Q: The target is pseudouridine synthase from Muribacter muris.

Target sequence: MKKSLVALAFLSASVFASSEPQVSQTIPQNAPVLRFGVVDTSNKIAQEVGLTYSIANKHHELCWTAFNLPFQMQNKVVEVFISPKAAQFTSAGATVAYSKDKKTHTITTMMPNRQETVGKCWRFDKNDPLGKYKVDIRVDDIIFPTQTFELVK

Starting binder sequence: MTYEDKIQRLLLGLVSSDEEFDELMSNEEFKRAVLRAYRKTENPTDKAVFAYYYRQAERRLRERRQ

Here is the predicted structure of the unmutated complex.
């Protein structure tokens, strides 16, 4: 028995794929990301100056912002600071817990979600121990990589 | 202040009000500047921040075209 039928003829694959892309077609959908660093506020435009906070510089602030958060009214923010020596952390509207040796501080704050971001700044002074700090930041169930900064004179 | 200067401030998330944010994100020239910064940088964290701002601008500008 021989096969003798071939039917082929379709060529009107007018695939009118909508050329209207989704919102982020030229730029991929984003995962949450953390920006963390020391800023200098002495100029009209705040400038990132790295991860070294100079206590002698009254224009330094340690700041972070989490971007690409889900939209909601507010977020639970947990900051864990690990200091080189016994320290003290205070933050308005926050719950602060600390370890027996006072080298680990857990600061919990309910913060407004603004434009799918949350951010916070810290100021340090001469009463704060010098040296390297570690900072873990969580926003709701989103855990960011551990950050490090150094407090110097 | 140039758009390049404003883009540097945006890496830090420093916008003084929701109104200023909305005005900036509604500007076509600003959106194009953010895209240029996104394409230019090799820093993954900067790219993610610029991607955030581009999406915010796309959202606002799409709403205006309706």
């Amino acid at each position: 028995m021989k096969k003798s039928l071939v039917a082929l003829a379709f060529l009107s694959a007018s695939v009118f794929a909508s050329s209207e892309p989704q919102v982020s077609q030229t730029i991929p959908q984003n995962a949450p990301v953390l920006r963390f660093g020391v800023v200098d506020t002495s100029n009209k435009i705040a400038q990132e100056v790295g991860l070294t906070y100079s206590i002698a510089n009254k224009h330094h602030e340690l700041c972070w912002t989490a971007f690409n958060l889900p939209f909601q009214m507010q977020n639970k923010v947990v900051e864990v600071f690990i200091s080189p020596k016994a320290a003290q952390f205070t933050s308005a509207g926050a719950t602060v817990a600390y370890s027996k040796d006072k080298k680990t501080h857990t600061i919990t704050t309910m913060m407004p979600n603004r434009q799918e971001t949350v951010g916070k700044c810290w100021r340090f002074d001469k009463n704060d121990p010098l040296g390297k700090y570690k900072v873990d930041i969580r926003v709701d169930d989103i855990i960011f990589p551990t950050q490090t900064f150094e407090l110097v004179k | 202040m140039t758009y390049e200067d404003k883009i540097q401030r945006l890496l830090l998330g420093l916008v003084s009000s929701d109104e200023e944010f909305d005005e900036l994100m509604s500007n076509e020239e600003f959106k194009r500047a953010v895209l240029r910064a996104y394409r230019k940088t090799e820093n993954p964290t900067d790219k993610a921040v610029f991607a955030y701002y581009y999406r915010q601008a796309e959202r606002r500008l799409r709403e205006r075209r309706q």

A: Every structure and outcome here is a computer prediction, with nothing measured in the lab.

Q: What does N43Q+R55M do to the starting binder?

A: It is predicted to bind worse, so the starting binder remains the template, the best design so far. In helix 4, R55 hydrogen-bonds to the target's Q29, whereas methionine cannot donate such a bond and only grazes that residue. Loop position 43 has no lasting hold on the target in either form. The lost bond is a plausible cause, though the replacements are not separated.

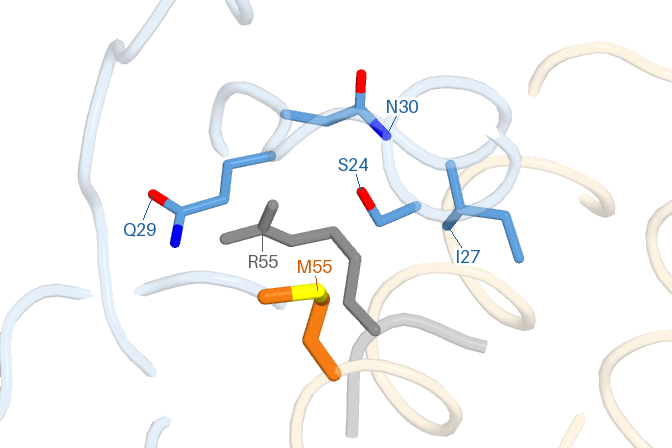
R55M is shown near the target's S24, I27, Q29 and N30, with the old side chain gray, the new one orange and target residues blue. Throughout, dashed lines are the polar contacts of just the one model drawn; some don't hold up in repeat predictions, and the text doesn't count them.

Q: What about V49I?

A: This replacement is predicted to be advantageous, and it enters the template. V49, in helix 4, rests against the target's F67. Isoleucine keeps that contact and also reaches the target's R35. Its extra carbon probably fills space between the two while preserving valine's branched, nonpolar character.

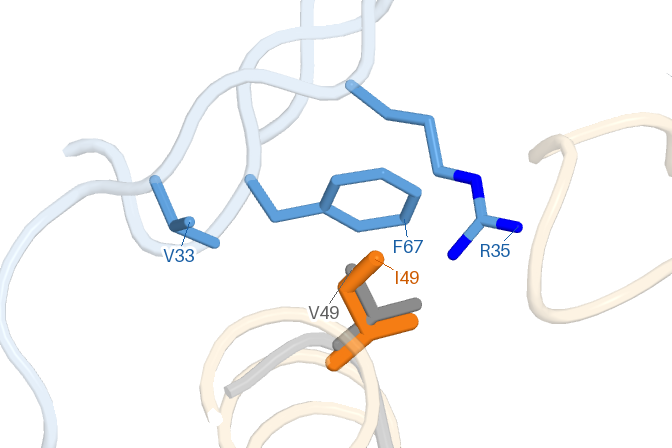
V49I is shown with the target's V33, R35 and F67.

Q: How does D18Q+I49D fare?

A: It is predicted to bind far worse, and the template stays. The binder can no longer be placed reliably on the target, so there are no new contacts to interpret. D18, in helix 2, only skims the target's R114 and Q115, while I49 sits against its R35 and F67. A short, charged aspartate in that nonpolar contact is the likelier problem.

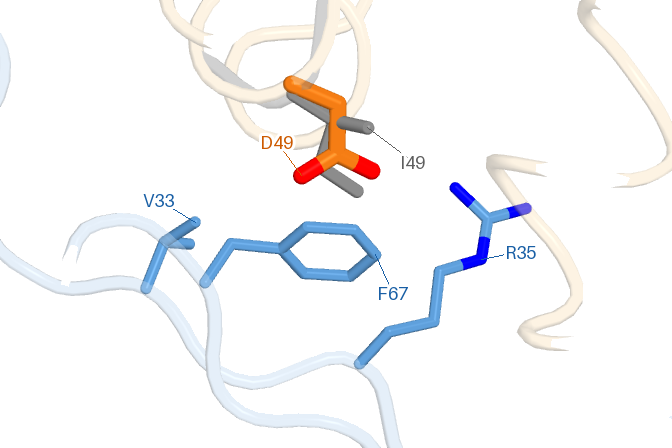
I49D is laid onto the earlier design's pose, beside the target's V33, R35 and F67.

Q: And L14R+Y52F?

A: The design is predicted to bind better and becomes the template. In the loop after helix 1, arginine lies against the target's A46, which leucine hardly reaches. In helix 4, F52 gives up tyrosine's hydrogen bond to the target's Q115 backbone, but retains contact with F67, N68 and T117 and adds E116. The ring thus seems to matter more than the hydroxyl.

Nearby, the binder's Q56 now bonds to that Q115 backbone, and its R55 trades links to the target's N68 and E116 for a hydrogen bond to the P28 backbone. Neither replacement can be credited alone.

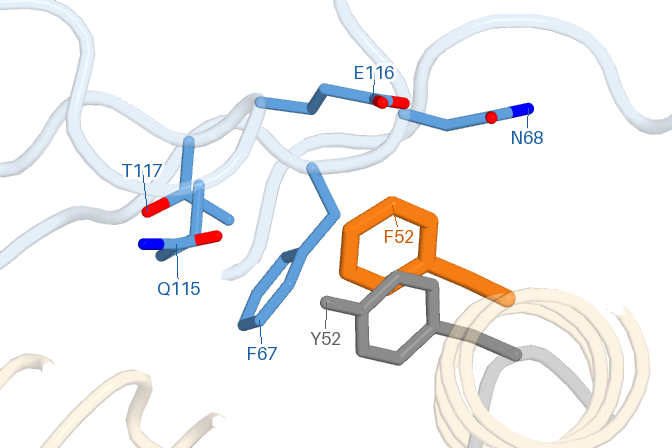
Y52F is shown among the target's F67, N68, Q115, E116 and T117.

Q: What happens with D22E+L35H?

A: The pair is predicted to be very damaging and is dropped. D22, in helix 2, merely brushes the target's Q115, and E22 has no persistent contact. Nor does position 35, in helix 3, before or after. The losses lie elsewhere: the binder's R55 leaves the target's P28 and Q29, and its R59 loses a salt bridge to E116. A polar histidine may disturb how the helices sit, but that is an inference.

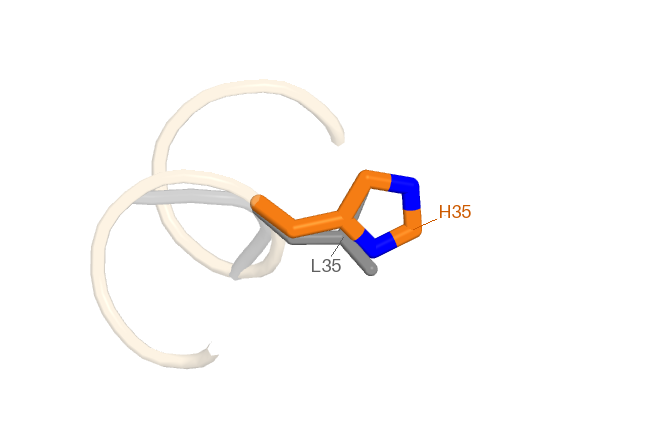
L35H is shown with the old binder laid onto the new pose, and no target residue is close enough to be drawn.

Q: What comes of L35M+R59D?

A: These are predicted to be tolerated, leaving the template unchanged. M35 reaches the target's I27. In helix 4, D59 forfeits arginine's salt bridge to the target's E116, and the binder's Q56 loses its bond to the Q115 backbone. Either those polar links are dispensable or the new nonpolar contact offsets them.

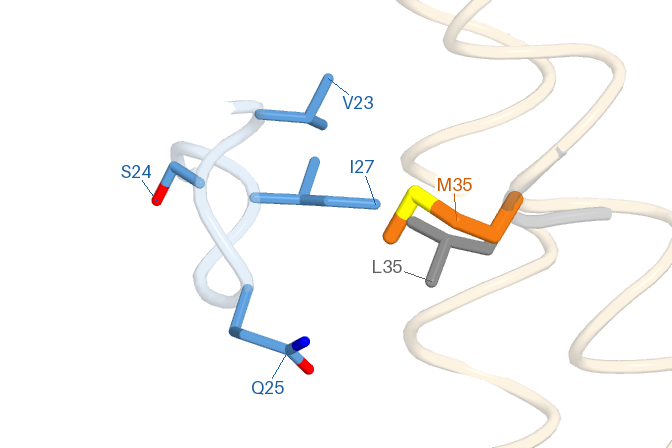
L35M is shown near the target's V23, S24, Q25 and I27.

Q: How about R14K+Y54M?

A: Binding is predicted to be worse, so neither is kept. K14 retains the target's A46 and adds C63, but M54, in helix 4, loses tyrosine's contact with the target's I27. The binder's R55 shifts from the P28 backbone to N68, and its R9 and F21 come away from I45 and Q115, respectively. Losing the broad ring against I27 may be responsible, though lysine could contribute.

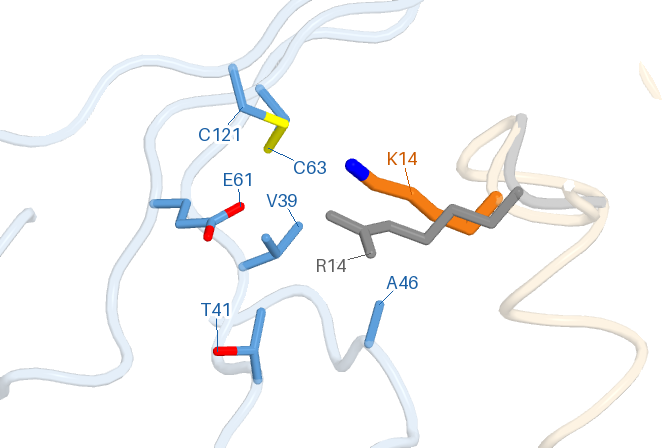
R14K is shown with the target's V39, T41, A46, E61, C63 and C121.

Q: What does L35F do by itself?

A: Predicted binding is about the same, and the template keeps leucine. Phenylalanine reaches the target's I27, and the binder's T45 gains contact with the target's R35. A larger nonpolar side chain evidently fits here, but added contact need not bring an advantage.

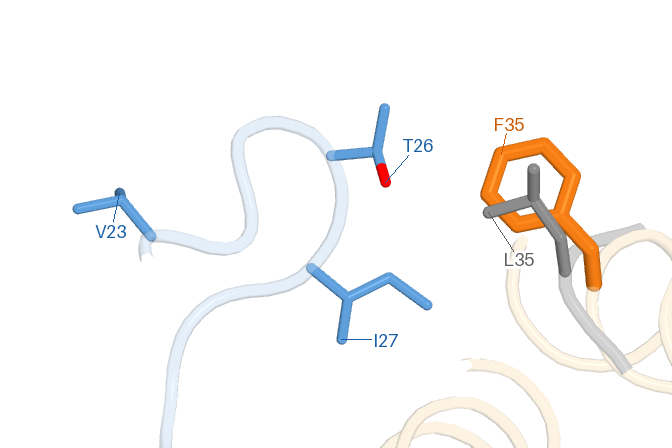
L35F is shown beside the target's V23, T26 and I27.

Q: And D5E+F50L?

A: This pair is predicted to be advantageous, and both are carried forward. In helix 1, E5 lies against the target's I45, just as aspartate does. Position 50, in helix 4, makes no regular target contact with either side chain. The binder's L11 gains a backbone hydrogen bond to the target's R35, while its L12 loses contact with that residue. A subtle repositioning of helix 1 is possible, but the contacts do not clearly explain the gain.

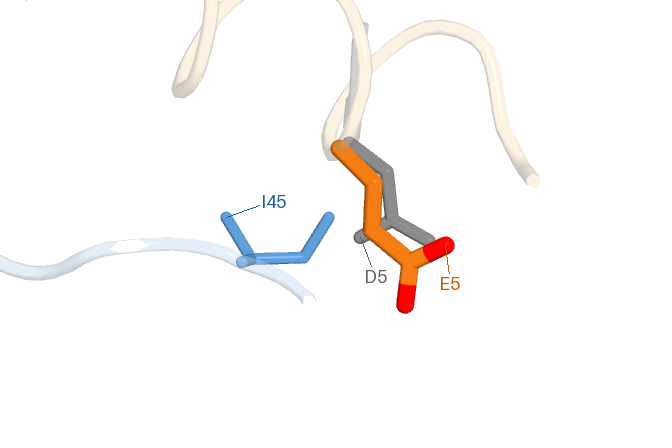
D5E is shown next to the target's I45.

Q: What is the effect of R9E+E42T?

A: The pair is predicted to be tolerated, and the template stands. Position 9, in helix 1, leans on the target's I45 with either charge, suggesting that the side chain's carbon stem is what counts. Loop position 42 stays off the interface. A salt bridge that the template's R14 makes with the target's E61 disappears at no evident cost.

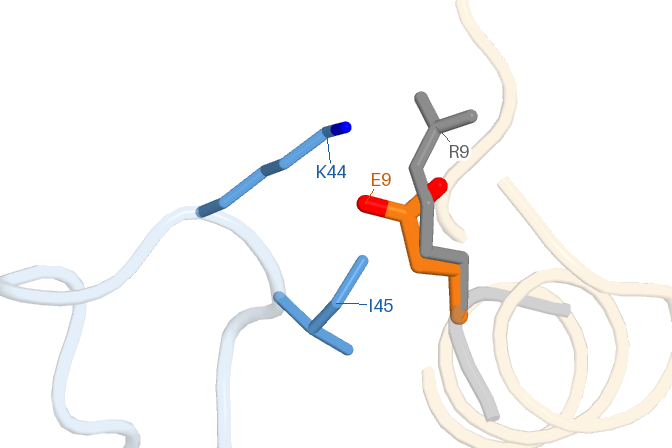
R9E is shown with the target's K44 and I45.

Q: How does D46N+I49L turn out?

A: It is predicted to bind much worse and is set aside. In helix 4, D46 forms a salt bridge with the target's R35, which neutral asparagine reduces to a hydrogen bond. L49 still meets the target's R35 and F67 and adds V33. The missing charge is a reasonable suspect, but leucine branches differently from isoleucine and may also fit less well.

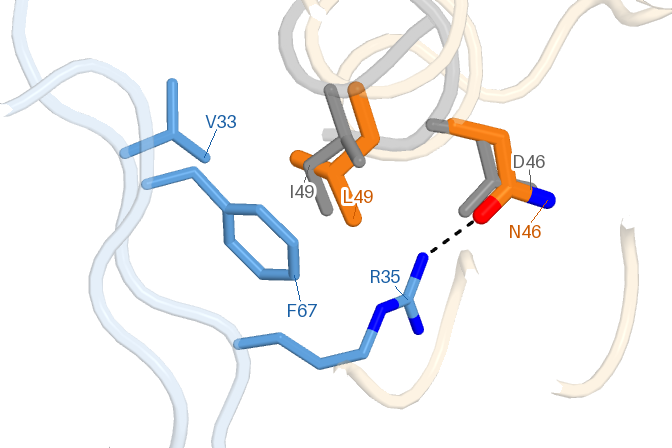
D46N+I49L is shown with the target's V33, R35 and F67.

Q: What about L35P?

A: Proline is predicted to be damaging, so leucine stays. In this template L35 just grazes the target's I27, and P35 has no lasting contact. The binder also loses Y54's contact with I27, R55's bond to the P28 backbone and R14's salt bridge to E61. Proline lacks the backbone NH that a helix needs, so it probably distorts helix 3 and unsettles the neighboring contacts.

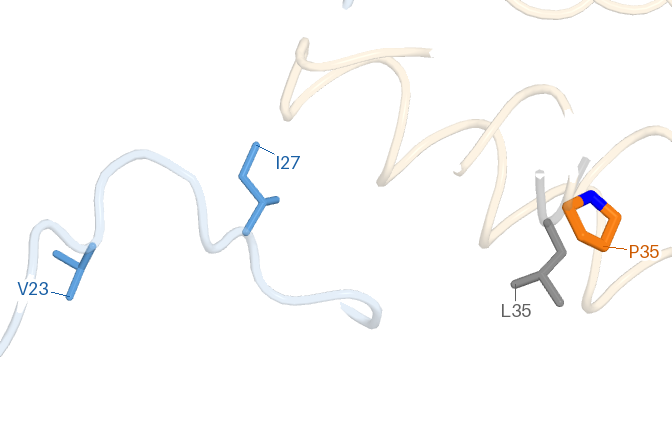
L35P is shown near the target's V23 and I27.

Q: And T41S+E42T?

A: Predicted binding hardly changes, and neither is adopted. Both positions lie in the loop between helices 3 and 4, without sustained target contact before or after. Small polar replacements there appear to leave the interface alone.

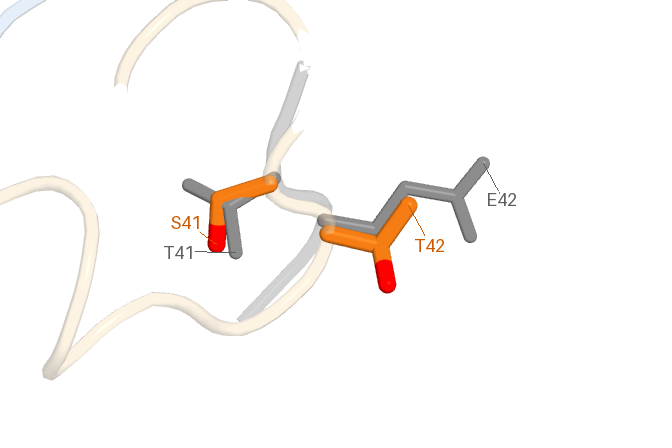
T41S+E42T is shown with no target residue close enough to be drawn.

Q: What happens with E5D+R39W?

A: They are predicted to be tolerated, with no change of template. The restored D5 still meets the target's I45. In helix 3, R39 has no regular partner, and tryptophan only brushes the target's T26. This hints that F50L mattered more than D5E in the earlier gain, though W39 could be masking a loss.

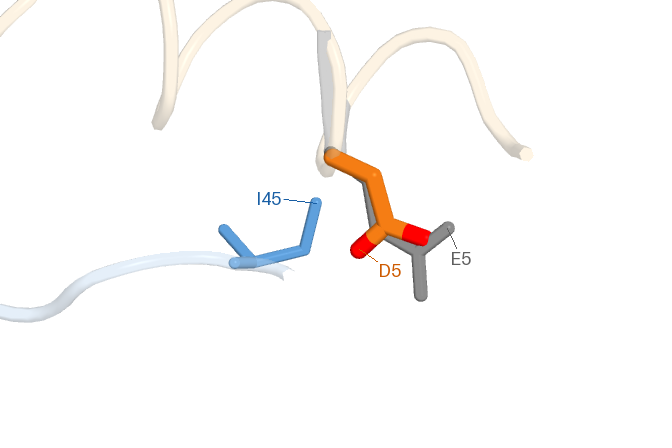
E5D is shown beside the target's I45.

Q: How does I49E+A51S do?

A: The design is predicted to bind far worse and is discarded. No reliable bound arrangement emerges. In the template, I49 sits against the target's R35 and F67, while A51, also in helix 4, lightly touches its I27, P28 and N30. As with aspartate, an acid at 49 probably spoils the nonpolar contact despite the arginine nearby, although neither acid appears alone.

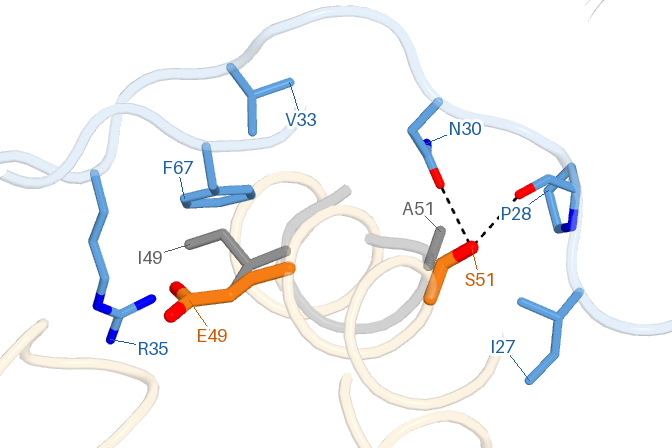
I49E+A51S is shown with the target's I27, P28, N30, V33, R35 and F67.

Q: What about Y3F?

A: It is predicted to be tolerated, and the template retains tyrosine. Neither ring at this helix 1 position engages the target consistently, so removing the hydroxyl takes nothing obvious from the interface.

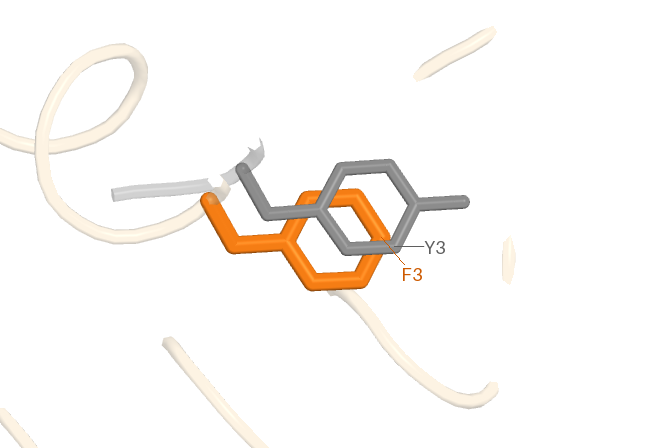
Y3F is shown with no target residue near enough to be drawn.

Q: What does L12D+L35A give?

A: The prediction is much worse binding, so the template holds. In helix 1, D12 keeps the backbone hydrogen bond to the target's T65, but exchanges leucine's contact with A46 for a salt bridge to the target's R35. A35 loses the slight touch on the target's I27. The binder's Q8 gains I45, while its F52 leaves T117 and its R55 leaves the P28 backbone. The new salt bridge apparently cannot make up for removing both leucines, and either removal could be the costly one.

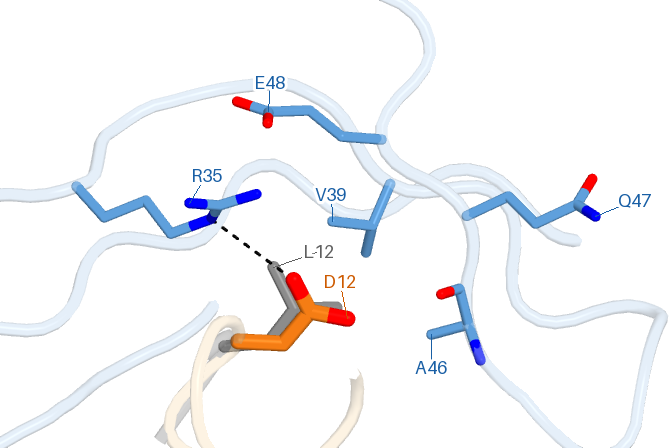
L12D is shown among the target's R35, V39, A46, Q47 and E48.

Q: And R14V+S17Y?

A: This pair is predicted to be strongly damaging and is not kept. Short, neutral valine scarcely reaches the target's A46 and cannot form arginine's salt bridge to E61. Further along the loop, Y17 meets the target's R114 and Q115, where serine has no regular contact. The binder's L12 gains E48 but loses its backbone bond to T65, and its R55 loses the bond to P28. Either valine's short reach or tyrosine's bulk might shift the binder.

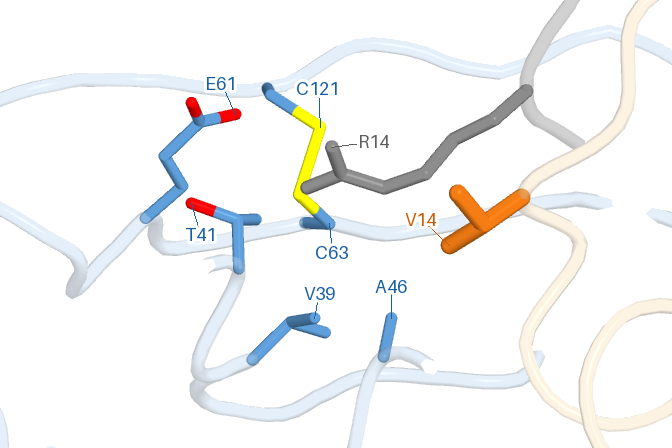
R14V is shown with the target's V39, T41, A46, E61, C63 and C121.

Q: How does D18T+Y53Q fare?

A: It is predicted to bind worse, and the template is unchanged. T18 makes closer contact with the target's Q115, but in helix 4, Q53 only skims the target's F67, against which tyrosine rests. The binder's L12, F21 and F52 also lose A46, Q115 and T117, respectively. Giving up the contact between aromatic rings is the likelier cause, though it is not isolated.

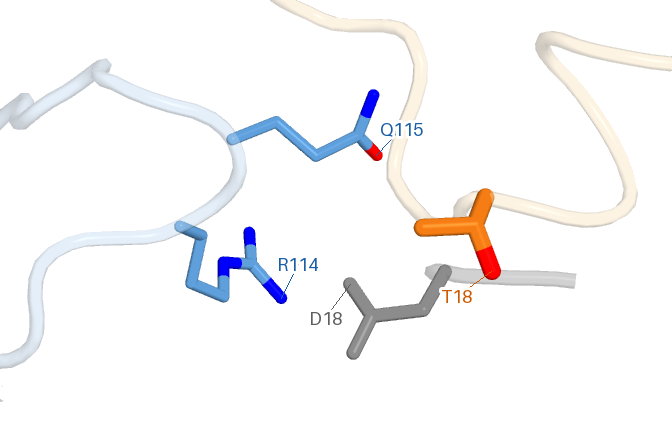
D18T is shown beside the target's R114 and Q115.

Q: Which design is best overall?

A: The template carrying D5E+L14R+V49I+F50L+Y52F is predicted to bind far better than the starting binder, and its interface is modelled with confidence.

Its sequence is: MTYEEKIQRLLLGRVSSDEEFDELMSNEEFKRAVLRAYRKTENPTDKAILAFYYRQAERRLRERRQ

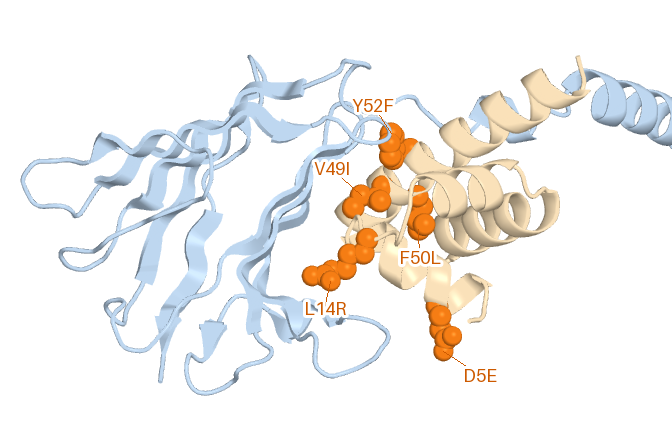
The whole final complex is shown with the target pale blue, the binder pale orange and the side chains that differ from the start as orange spheres.

Q: What does this target want from a binder?

A: The predictions favor nonpolar and aromatic side chains from helix 4 around the target's F67: isoleucine at 49, phenylalanine at 52 and tyrosine at 53. Only isoleucine's benefit is shown by a lone replacement. Beside these, they favor aspartate at 46 paired with the target's R35, tyrosine at 54 against its I27, and arginine at 55 bonding to the backbone around its P28.

At helix 1 and the following loop, the favored arrangement has backbone bonds from L11 and L12 to the target's R35 and T65, with L12 and a long arginine at 14 against its A46. Binder position 35 does best with a sizable nonpolar residue, such as leucine, methionine or phenylalanine. Positions 3, 5, 9, 39, 41, 42 and 59 appear more forgiving.

The predictions argue against proline at 35 and, from paired replacements, against acids at 12 or 49, histidine or alanine at 35, removing the charge at 46 and losing the rings at 53 or 54. An extra contact or salt bridge is not expected to help binding if it comes at the expense of these features.